User: A tyrosine lies among hydrophobic side chains near the far end of this target, a cyclic nucleotide-binding domain-containing protein from Marinilabiliales. How does the helical minibinder meet it?

Target: MDKLIAYIESIVLLTQEEKDLVSNLAEIEVYKKNDFVLEHGSRCNKIWFVKSGMLRKFHLFEGKEITSWIHIENDIVTSLSAYAQQTVSEEYIQACEDSELISITRSNSEKLAKYDSFKEFSNTLMEKEFVNIDIHTKMLNQLEAKGKFEYLCKIAPEIIKRAKLGYIASILGITQETLSRVRK

Starting binder: DEEKVATYSPEERKRIANRRKEHKEKMSIIYEYSKKQGLLSDEEIEFFESHFKKLDRYIKLLQ

In silico complex, binder last:
Amino acid sequence: MDKLIAYIESIVLLTQEEKDLVSNLAEIEVYKKNDFVLEHGSRCNKIWFVKSGMLRKFHLFEGKEITSWIHIENDIVTSLSAYAQQTVSEEYIQACEDSELISITRSNSEKLAKYDSFKEFSNTLMEKEFVNIDIHTKMLNQLEAKGKFEYLCKIAPEIIKRAKLGYIASILGITQETLSRVRK
Amino acid sequence: DEEKVATYSPEERKRIANRRKEHKEKMSIIYEYSKKQGLLSDEEIEFFESHFKKLDRYIKLLQ
């Protein structure tokens, strides 16, 4: 729990009562490589924090896997639309390596939301996520393959280092052949 | 915020301040590169700059 508390404290200050509450409401989950954290068609009632490991978020389009992002240590992960709308997920969340996650259920996150610090934390996370999605969308629409690769190297160097080339290529909307060419 | 800072030990204040400095450094890389590439709206520029001012204020309070 110390790693999750440290992450929260990078954004808001917590009292000891608030730290104890997070520790009591959060659960540790262990996944082996290739395990599914969330499957298409399942409801998503949890938010996950990556303590260690790597998760891939992807969906299927015409039988083809399309990777939207790779999450590594200190990331907050969920199927946002399924979680927010309380619908079934259209995407998968899969462990790319042995992973340890800290989860909080939606009902337990609502208990945390009674505290102003956790309201501020959640608002800040949402604002950062909206900005990140918007920047990423513009990157995909406006930059050429080399610019896309350079963007990802700058903002997520650990993903470049750790993820399969096929996943990186899918995130950038380019072929693996094109990715290999622009990396040189 | 001043009240919460008073409950932390000097060692804890230092750890939290360092985490916020690291967070600011990571966000600064994203901000500067995205801005250079023309990927930010005026509203997004304001978001980053406001967030940096907030982080600087908290870092100062912890020291």

Model: That tyrosine, the target's Tyr151, touches the binder's Tyr33 and Leu39. The binder's Leu40, Phe47 and Phe48 cover the stretch around target Val131 and Ile135, while its first helices reach the region around target Leu13. All structures and binding effects here are computed, not measured, and may be mistaken.

User: Each candidate mutates the parent, the best binder so far. How would you classify histidine 23 to arginine with tyrosine 33 to phenylalanine: enhancing, neutral or detrimental?

Model: Neutral, as predicted, so the parent stays. Binder position 23 trades a hydrogen bond to target Lys128 for packing on Ser10 and Ile11, with its new positive charge near that lysine. Phe33 keeps the tyrosine's contacts with target Glu150, Tyr151 and Lys154.

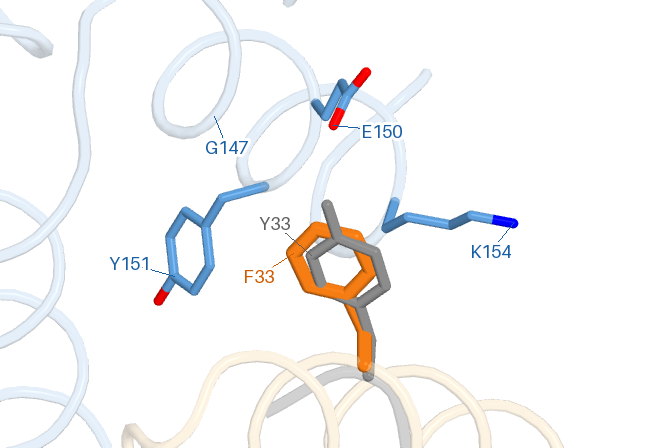
Tyrosine 33 to phenylalanine near target Glu150, Tyr151 and Lys154, with the old side chain gray, the new one orange and target residues blue. Dashes in these pictures mark polar contacts in a single prediction; the text follows the consensus of the predictions, so the two can differ.

User: Would you expect glutamate 12 to aspartate with serine 34 to lysine to help engagement?

Model: No, the pair should hinder it greatly, and no reliable pose emerges. The binder's Glu12 forms a salt bridge with target Lys19, and its Ser34 grazes target Ile135 and Tyr151. Aspartate may fall short, or lysine may crowd a largely nonpolar spot.

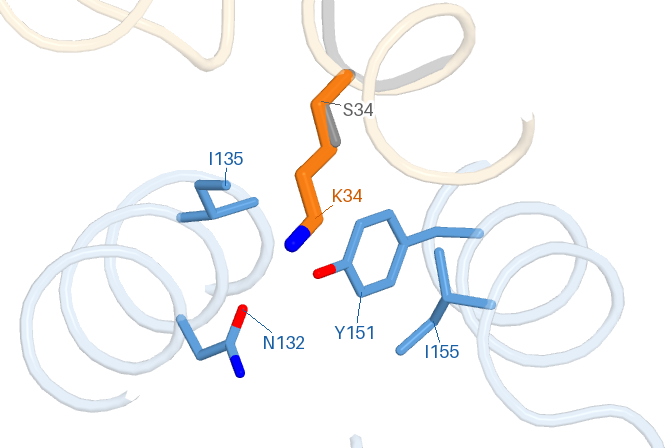
Serine 34 to lysine, overlaid on the parent's pose, near target Ile135 and Tyr151.

User: Does leucine 39 to arginine with phenylalanine 48 to glutamate give a tighter hold?

Model: Seemingly not; the modelled grip loosens and the pose changes. The binder's Leu39 packs against target Ile135, Lys138, Met139 and Tyr151, whereas arginine only hydrogen-bonds to the Gln142 backbone. Binder position 48 loses target Val131 and Ile135. Charges probably suit this greasy surface poorly.

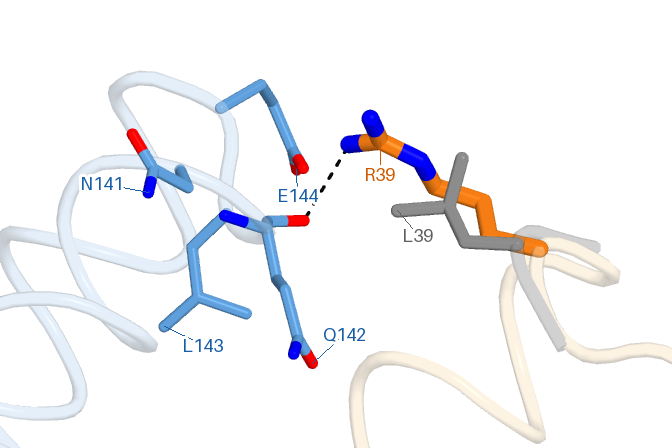
Leucine 39 to arginine, with the parent overlaid on the new pose, near target Gln142 and Leu143.

User: Following glutamate 12 to histidine and leucine 40 to phenylalanine, how does the binder compare with the parent?

Model: It is predicted to bind far worse, with no dependable pose. Histidine gives up the negative charge that pairs with target Lys19, and phenylalanine may be too bulky where leucine meets target Ile135. Either could be responsible.

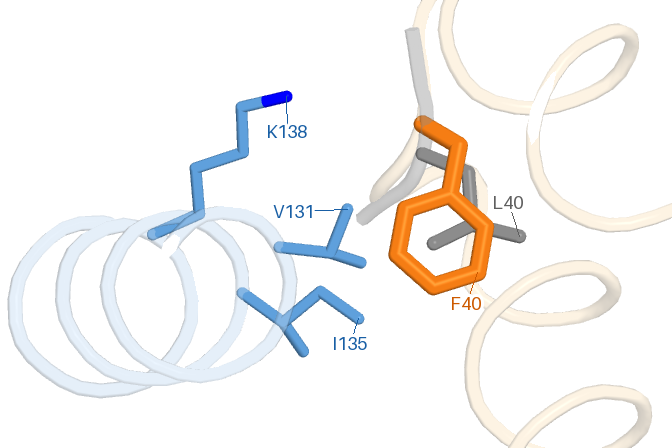
Leucine 40 to phenylalanine, overlaid on the parent's pose, near target Val131, Ile135 and Lys138.

User: Is tyrosine 33 to phenylalanine alone likely to gain or lose affinity?

Model: Likely neither; predicted affinity holds and the parent stays. Both rings rest against target Glu150, Tyr151 and Lys154, suggesting that the hydroxyl adds little.

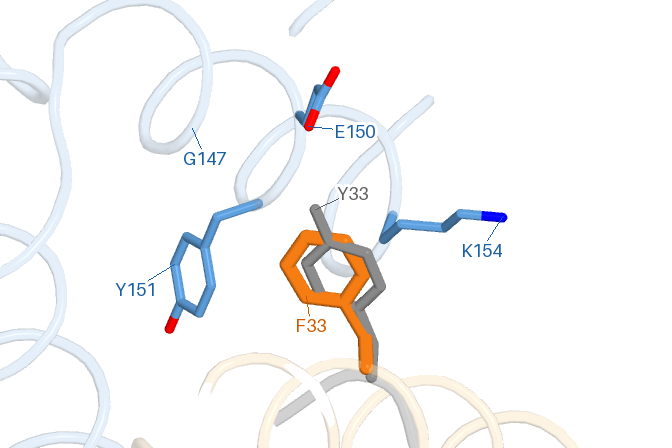
Tyrosine 33 to phenylalanine beside target Glu150, Tyr151 and Lys154.

User: How would you classify leucine 39 to serine with phenylalanine 47 to valine?

Model: Strongly detrimental in the prediction, which finds no trustworthy pose. Both side chains shrink, probably stripping cover from the target's Ile135 and Met139 at binder position 39, and from its Glu127, Lys128 and Val131 at position 47.

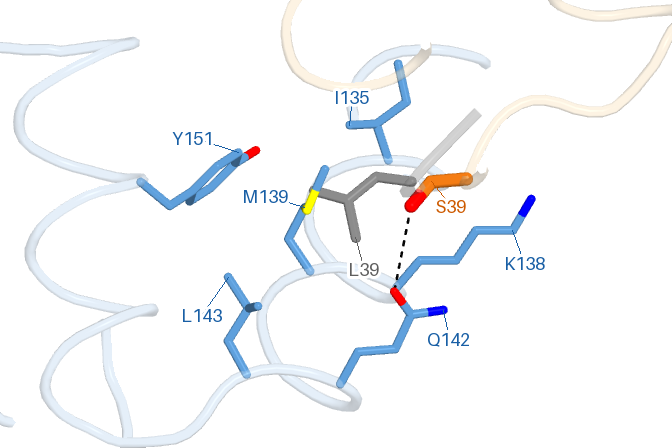
Leucine 39 to serine near target Ile135, Lys138, Met139 and Tyr151.

User: Would you expect glutamine 37 to tyrosine to help engagement?

Model: Yes, it should help greatly, and this candidate becomes the parent. Glutamine only brushes target Leu143, while tyrosine packs against Leu143, Gly147 and Tyr151. Glycine has no side chain, which plausibly leaves room for a broad ring. The binder's Ser34 also gains a hydrogen bond to target Tyr151, although its His23 and the Leu39 backbone lose theirs to target Lys128 and Lys138.

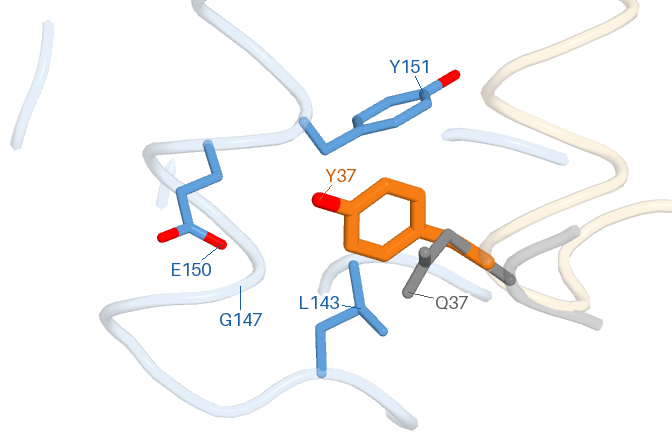
Glutamine 37 to tyrosine beside target Leu143, Gly147 and Tyr151.

User: Does tyrosine 8 to valine with leucine 39 to tyrosine give a tighter hold?

Model: Seemingly not; the predicted grip is far looser, and the pose is uncertain. Valine's side chain cannot replace the hydrogen bond to the backbone of target Leu14. Tyrosine may also fit badly where leucine nestles among target Ile135, Met139, Leu143 and Tyr151.

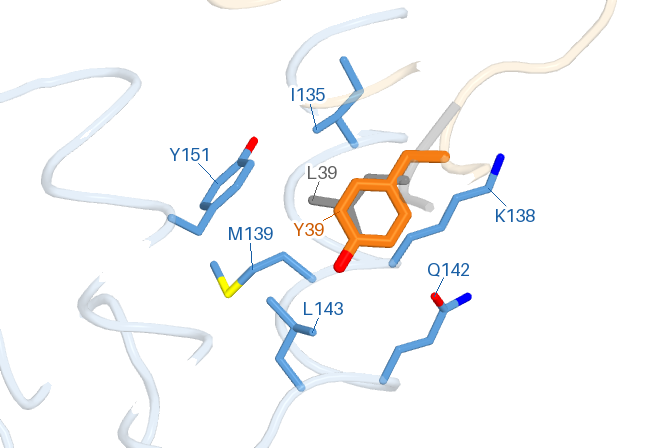
Leucine 39 to tyrosine near target Ile135, Met139, Leu143 and Tyr151.

User: Following aspartate 1 to isoleucine and valine 5 to isoleucine, how does the binder compare?

Model: Its computed binding is comparable, so neither is kept. Packing against target Leu13 shifts from binder position 1 to position 5, and the binder's Arg20 loses touch with it. Contact seems to be redistributed more than added.

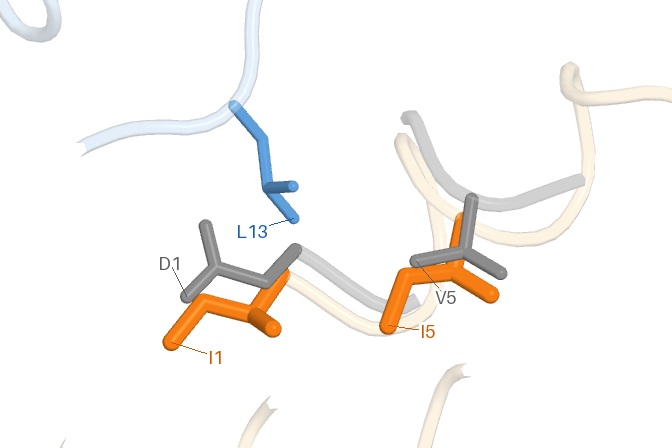
Aspartate 1 to isoleucine and valine 5 to isoleucine around target Leu13.

User: Is histidine 23 to valine likely to gain or lose affinity?

Model: Likely neither, by prediction, and the parent is unchanged. Both side chains only skim target Ser10 and Lys128, so this binder position probably contributes little.

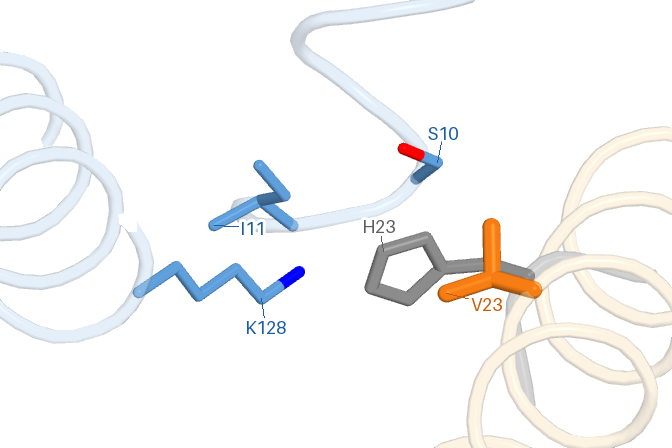
Histidine 23 to valine near target Ser10, Ile11 and Lys128.

User: How would you classify serine 34 to glutamate?

Model: Strongly detrimental in the model, leaving no credible pose. In the parent, serine packs against target Ile135 and hydrogen-bonds to Tyr151. This single mutation suggests that the spot cannot take a long, charged side chain, which also fits the earlier lysine candidate.

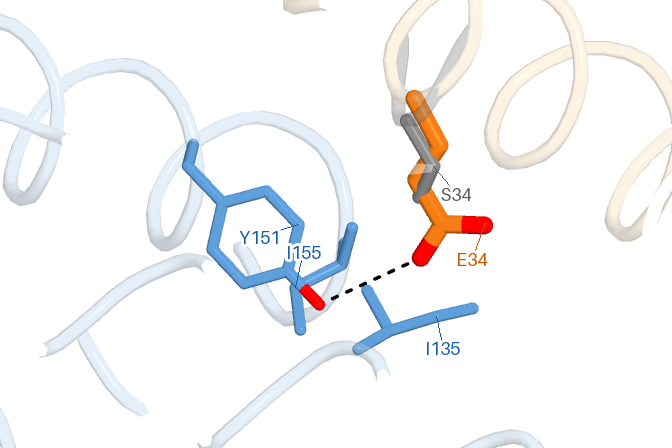
Serine 34 to glutamate near target Ile135, Tyr151 and Ile155.

User: Would you expect leucine 40 to methionine with glutamate 44 to glutamine to help engagement?

Model: No, they should hinder it. Methionine still meets target Ile135. Glutamine loses a salt bridge to target Lys138, but replaces a like-charge approach to Asp134 with a hydrogen bond. These mixed changes do not clearly explain the decline.

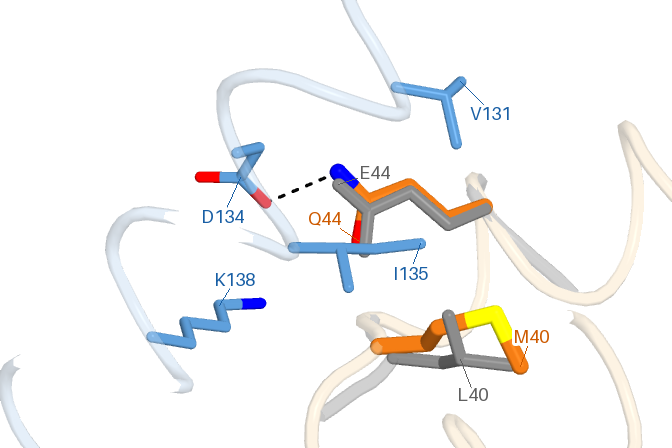
Glutamate 44 to glutamine and leucine 40 to methionine near target Asp134, Ile135 and Lys138.

User: Does isoleucine 16 to histidine with leucine 39 to tryptophan give a tighter hold?

Model: Seemingly not; the modelled grip loosens greatly. Histidine still touches target Glu9, and tryptophan keeps leucine's partners while adding hydrogen bonds to target Gln142 and Lys138. Elsewhere, the binder's Tyr8 and Glu12 lose their links to target Leu14 and Lys19. The bulky ring may unsettle the wider fit, though the histidine could too.

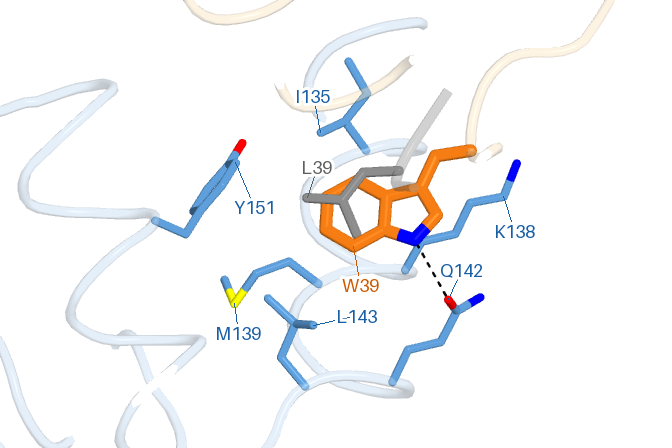
Leucine 39 to tryptophan among target Ile135, Lys138, Met139, Gln142 and Tyr151.

User: Following arginine 19 to leucine and glutamate 44 to aspartate, how does the binder compare?

Model: It is predicted to bind better and becomes the parent. Leucine packs on target Ser10 as well as Ala6, while the binder's Arg15 takes over the salt bridge to target Glu9. Aspartate stays against target Val131 and Asp134 but loses the bridge to Lys138, so that bridge appears dispensable. Leucine's nonpolar packing is a plausible source of the gain, but neither mutation appears alone.

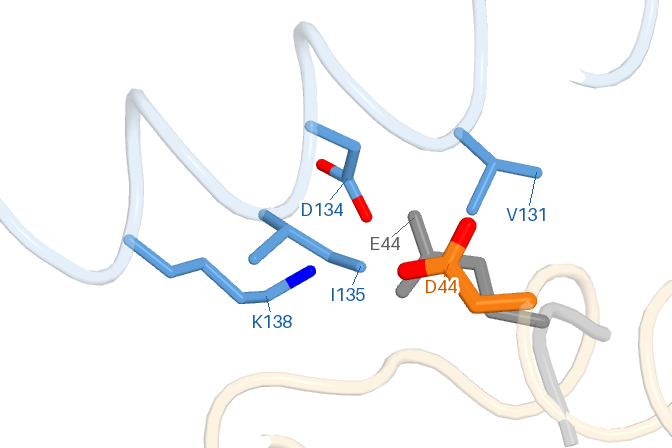
Glutamate 44 to aspartate near target Val131, Asp134 and Lys138.

User: Is glutamate 22 to lysine with tyrosine 33 to phenylalanine likely to gain or lose affinity?

Model: Likely neither; computed affinity holds, and neither is adopted. Binder position 22 has no lasting target contact with either charge, and Phe33 preserves the packing on target Tyr151 and Lys154.

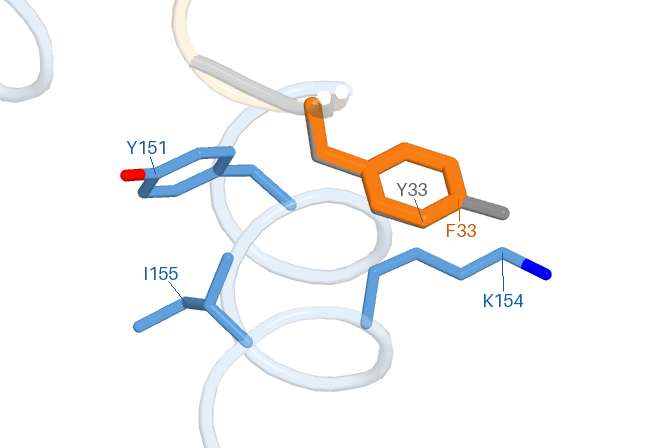
Tyrosine 33 to phenylalanine near target Tyr151, Lys154 and Ile155.

User: How would you classify arginine 20 to methionine with isoleucine 30 to leucine?

Model: Enhancing, as predicted, and both pass into the parent. Methionine gives up arginine's hydrogen bonds to the backbone of target Glu9, Ile11 and Val12, but still packs on Ser10, Val12 and Leu13. Leu30 keeps the contact with target Ile155. The binder's last helix gains contacts: Lys54 bonds to the target's Ile11 backbone, Tyr58 bonds to target Glu120, and Leu62 meets target Leu13. Methionine may make room for that helix.

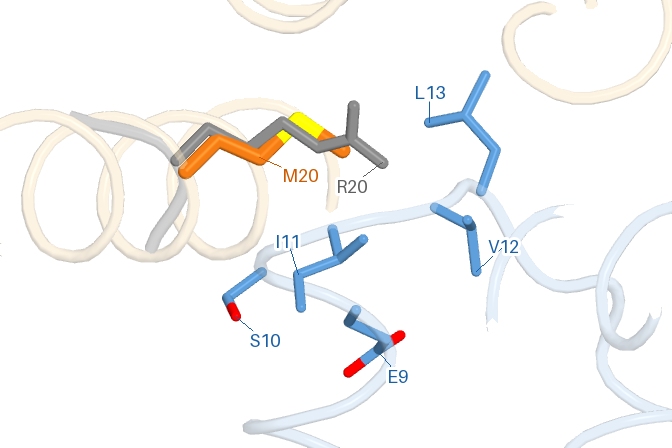
Arginine 20 to methionine beside target Glu9, Ser10, Ile11, Val12 and Leu13.

User: Would you expect methionine 20 to arginine with lysine 26 to histidine to help engagement?

Model: No, they should hinder it, so the parent stays. Arginine regains its backbone hydrogen bonds, but the binder's Lys54 and Leu62 lose target Ile11 and Leu13. Binder position 26 makes no stable target contact either way, which points to position 20 without proving it.

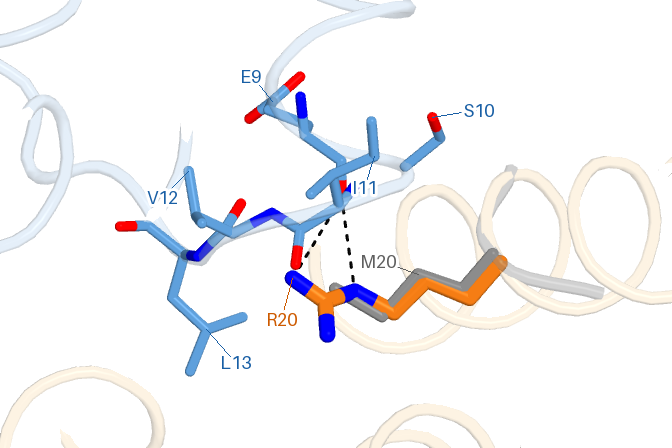
Methionine 20 to arginine beside target Glu9, Ser10, Ile11, Val12 and Leu13.

User: Which design comes out best overall?

Model: The one carrying arginine 19 to leucine, arginine 20 to methionine, isoleucine 30 to leucine, glutamine 37 to tyrosine and glutamate 44 to aspartate. It is predicted to bind far better than the start, with a confidently modelled interface.

Final binder: DEEKVATYSPEERKRIANLMKEHKEKMSILYEYSKKYGLLSDEDIEFFESHFKKLDRYIKLLQ

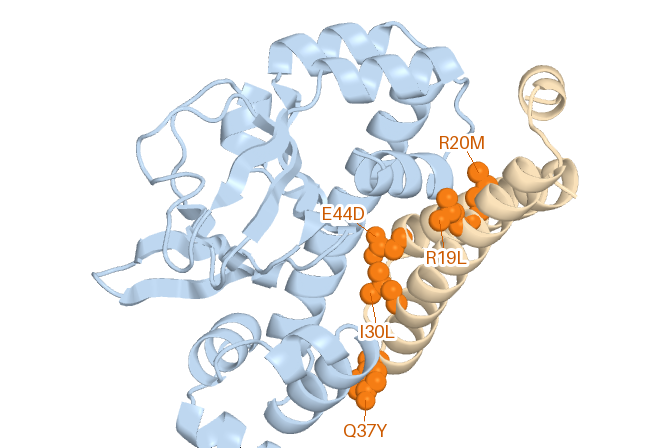
The final complex, with the target pale blue, the binder pale orange and side chains that differ from the start as orange spheres.

User: What does this target want from a binder?

Model: The predictions favor close packing around target Tyr151. The clearest gain is tyrosine at binder position 37, against target Leu143, Gly147 and Tyr151. Alongside it they favor a small serine at 34, either tyrosine or phenylalanine at 33, and leucine at 39. Binder Leu40, Phe47 and Phe48 provide hydrophobic cover along target Val131 and Ile135, with an acidic residue at 44 beside them.

Around the target's Ala6 to Leu13, the predictions lean toward nonpolar leucine and methionine at binder positions 19 and 20, although both arrive with a second mutation. Binder positions 22 and 23 appear tolerant.

They argue against long, charged side chains at binder position 34, and against charging or shrinking the hydrophobic cluster. Every candidate replacing the binder's Leu39, even with a larger ring, is predicted to bind worse, though each also carries another mutation. Extra hydrogen bonds alone are a poor guide to predicted binding here.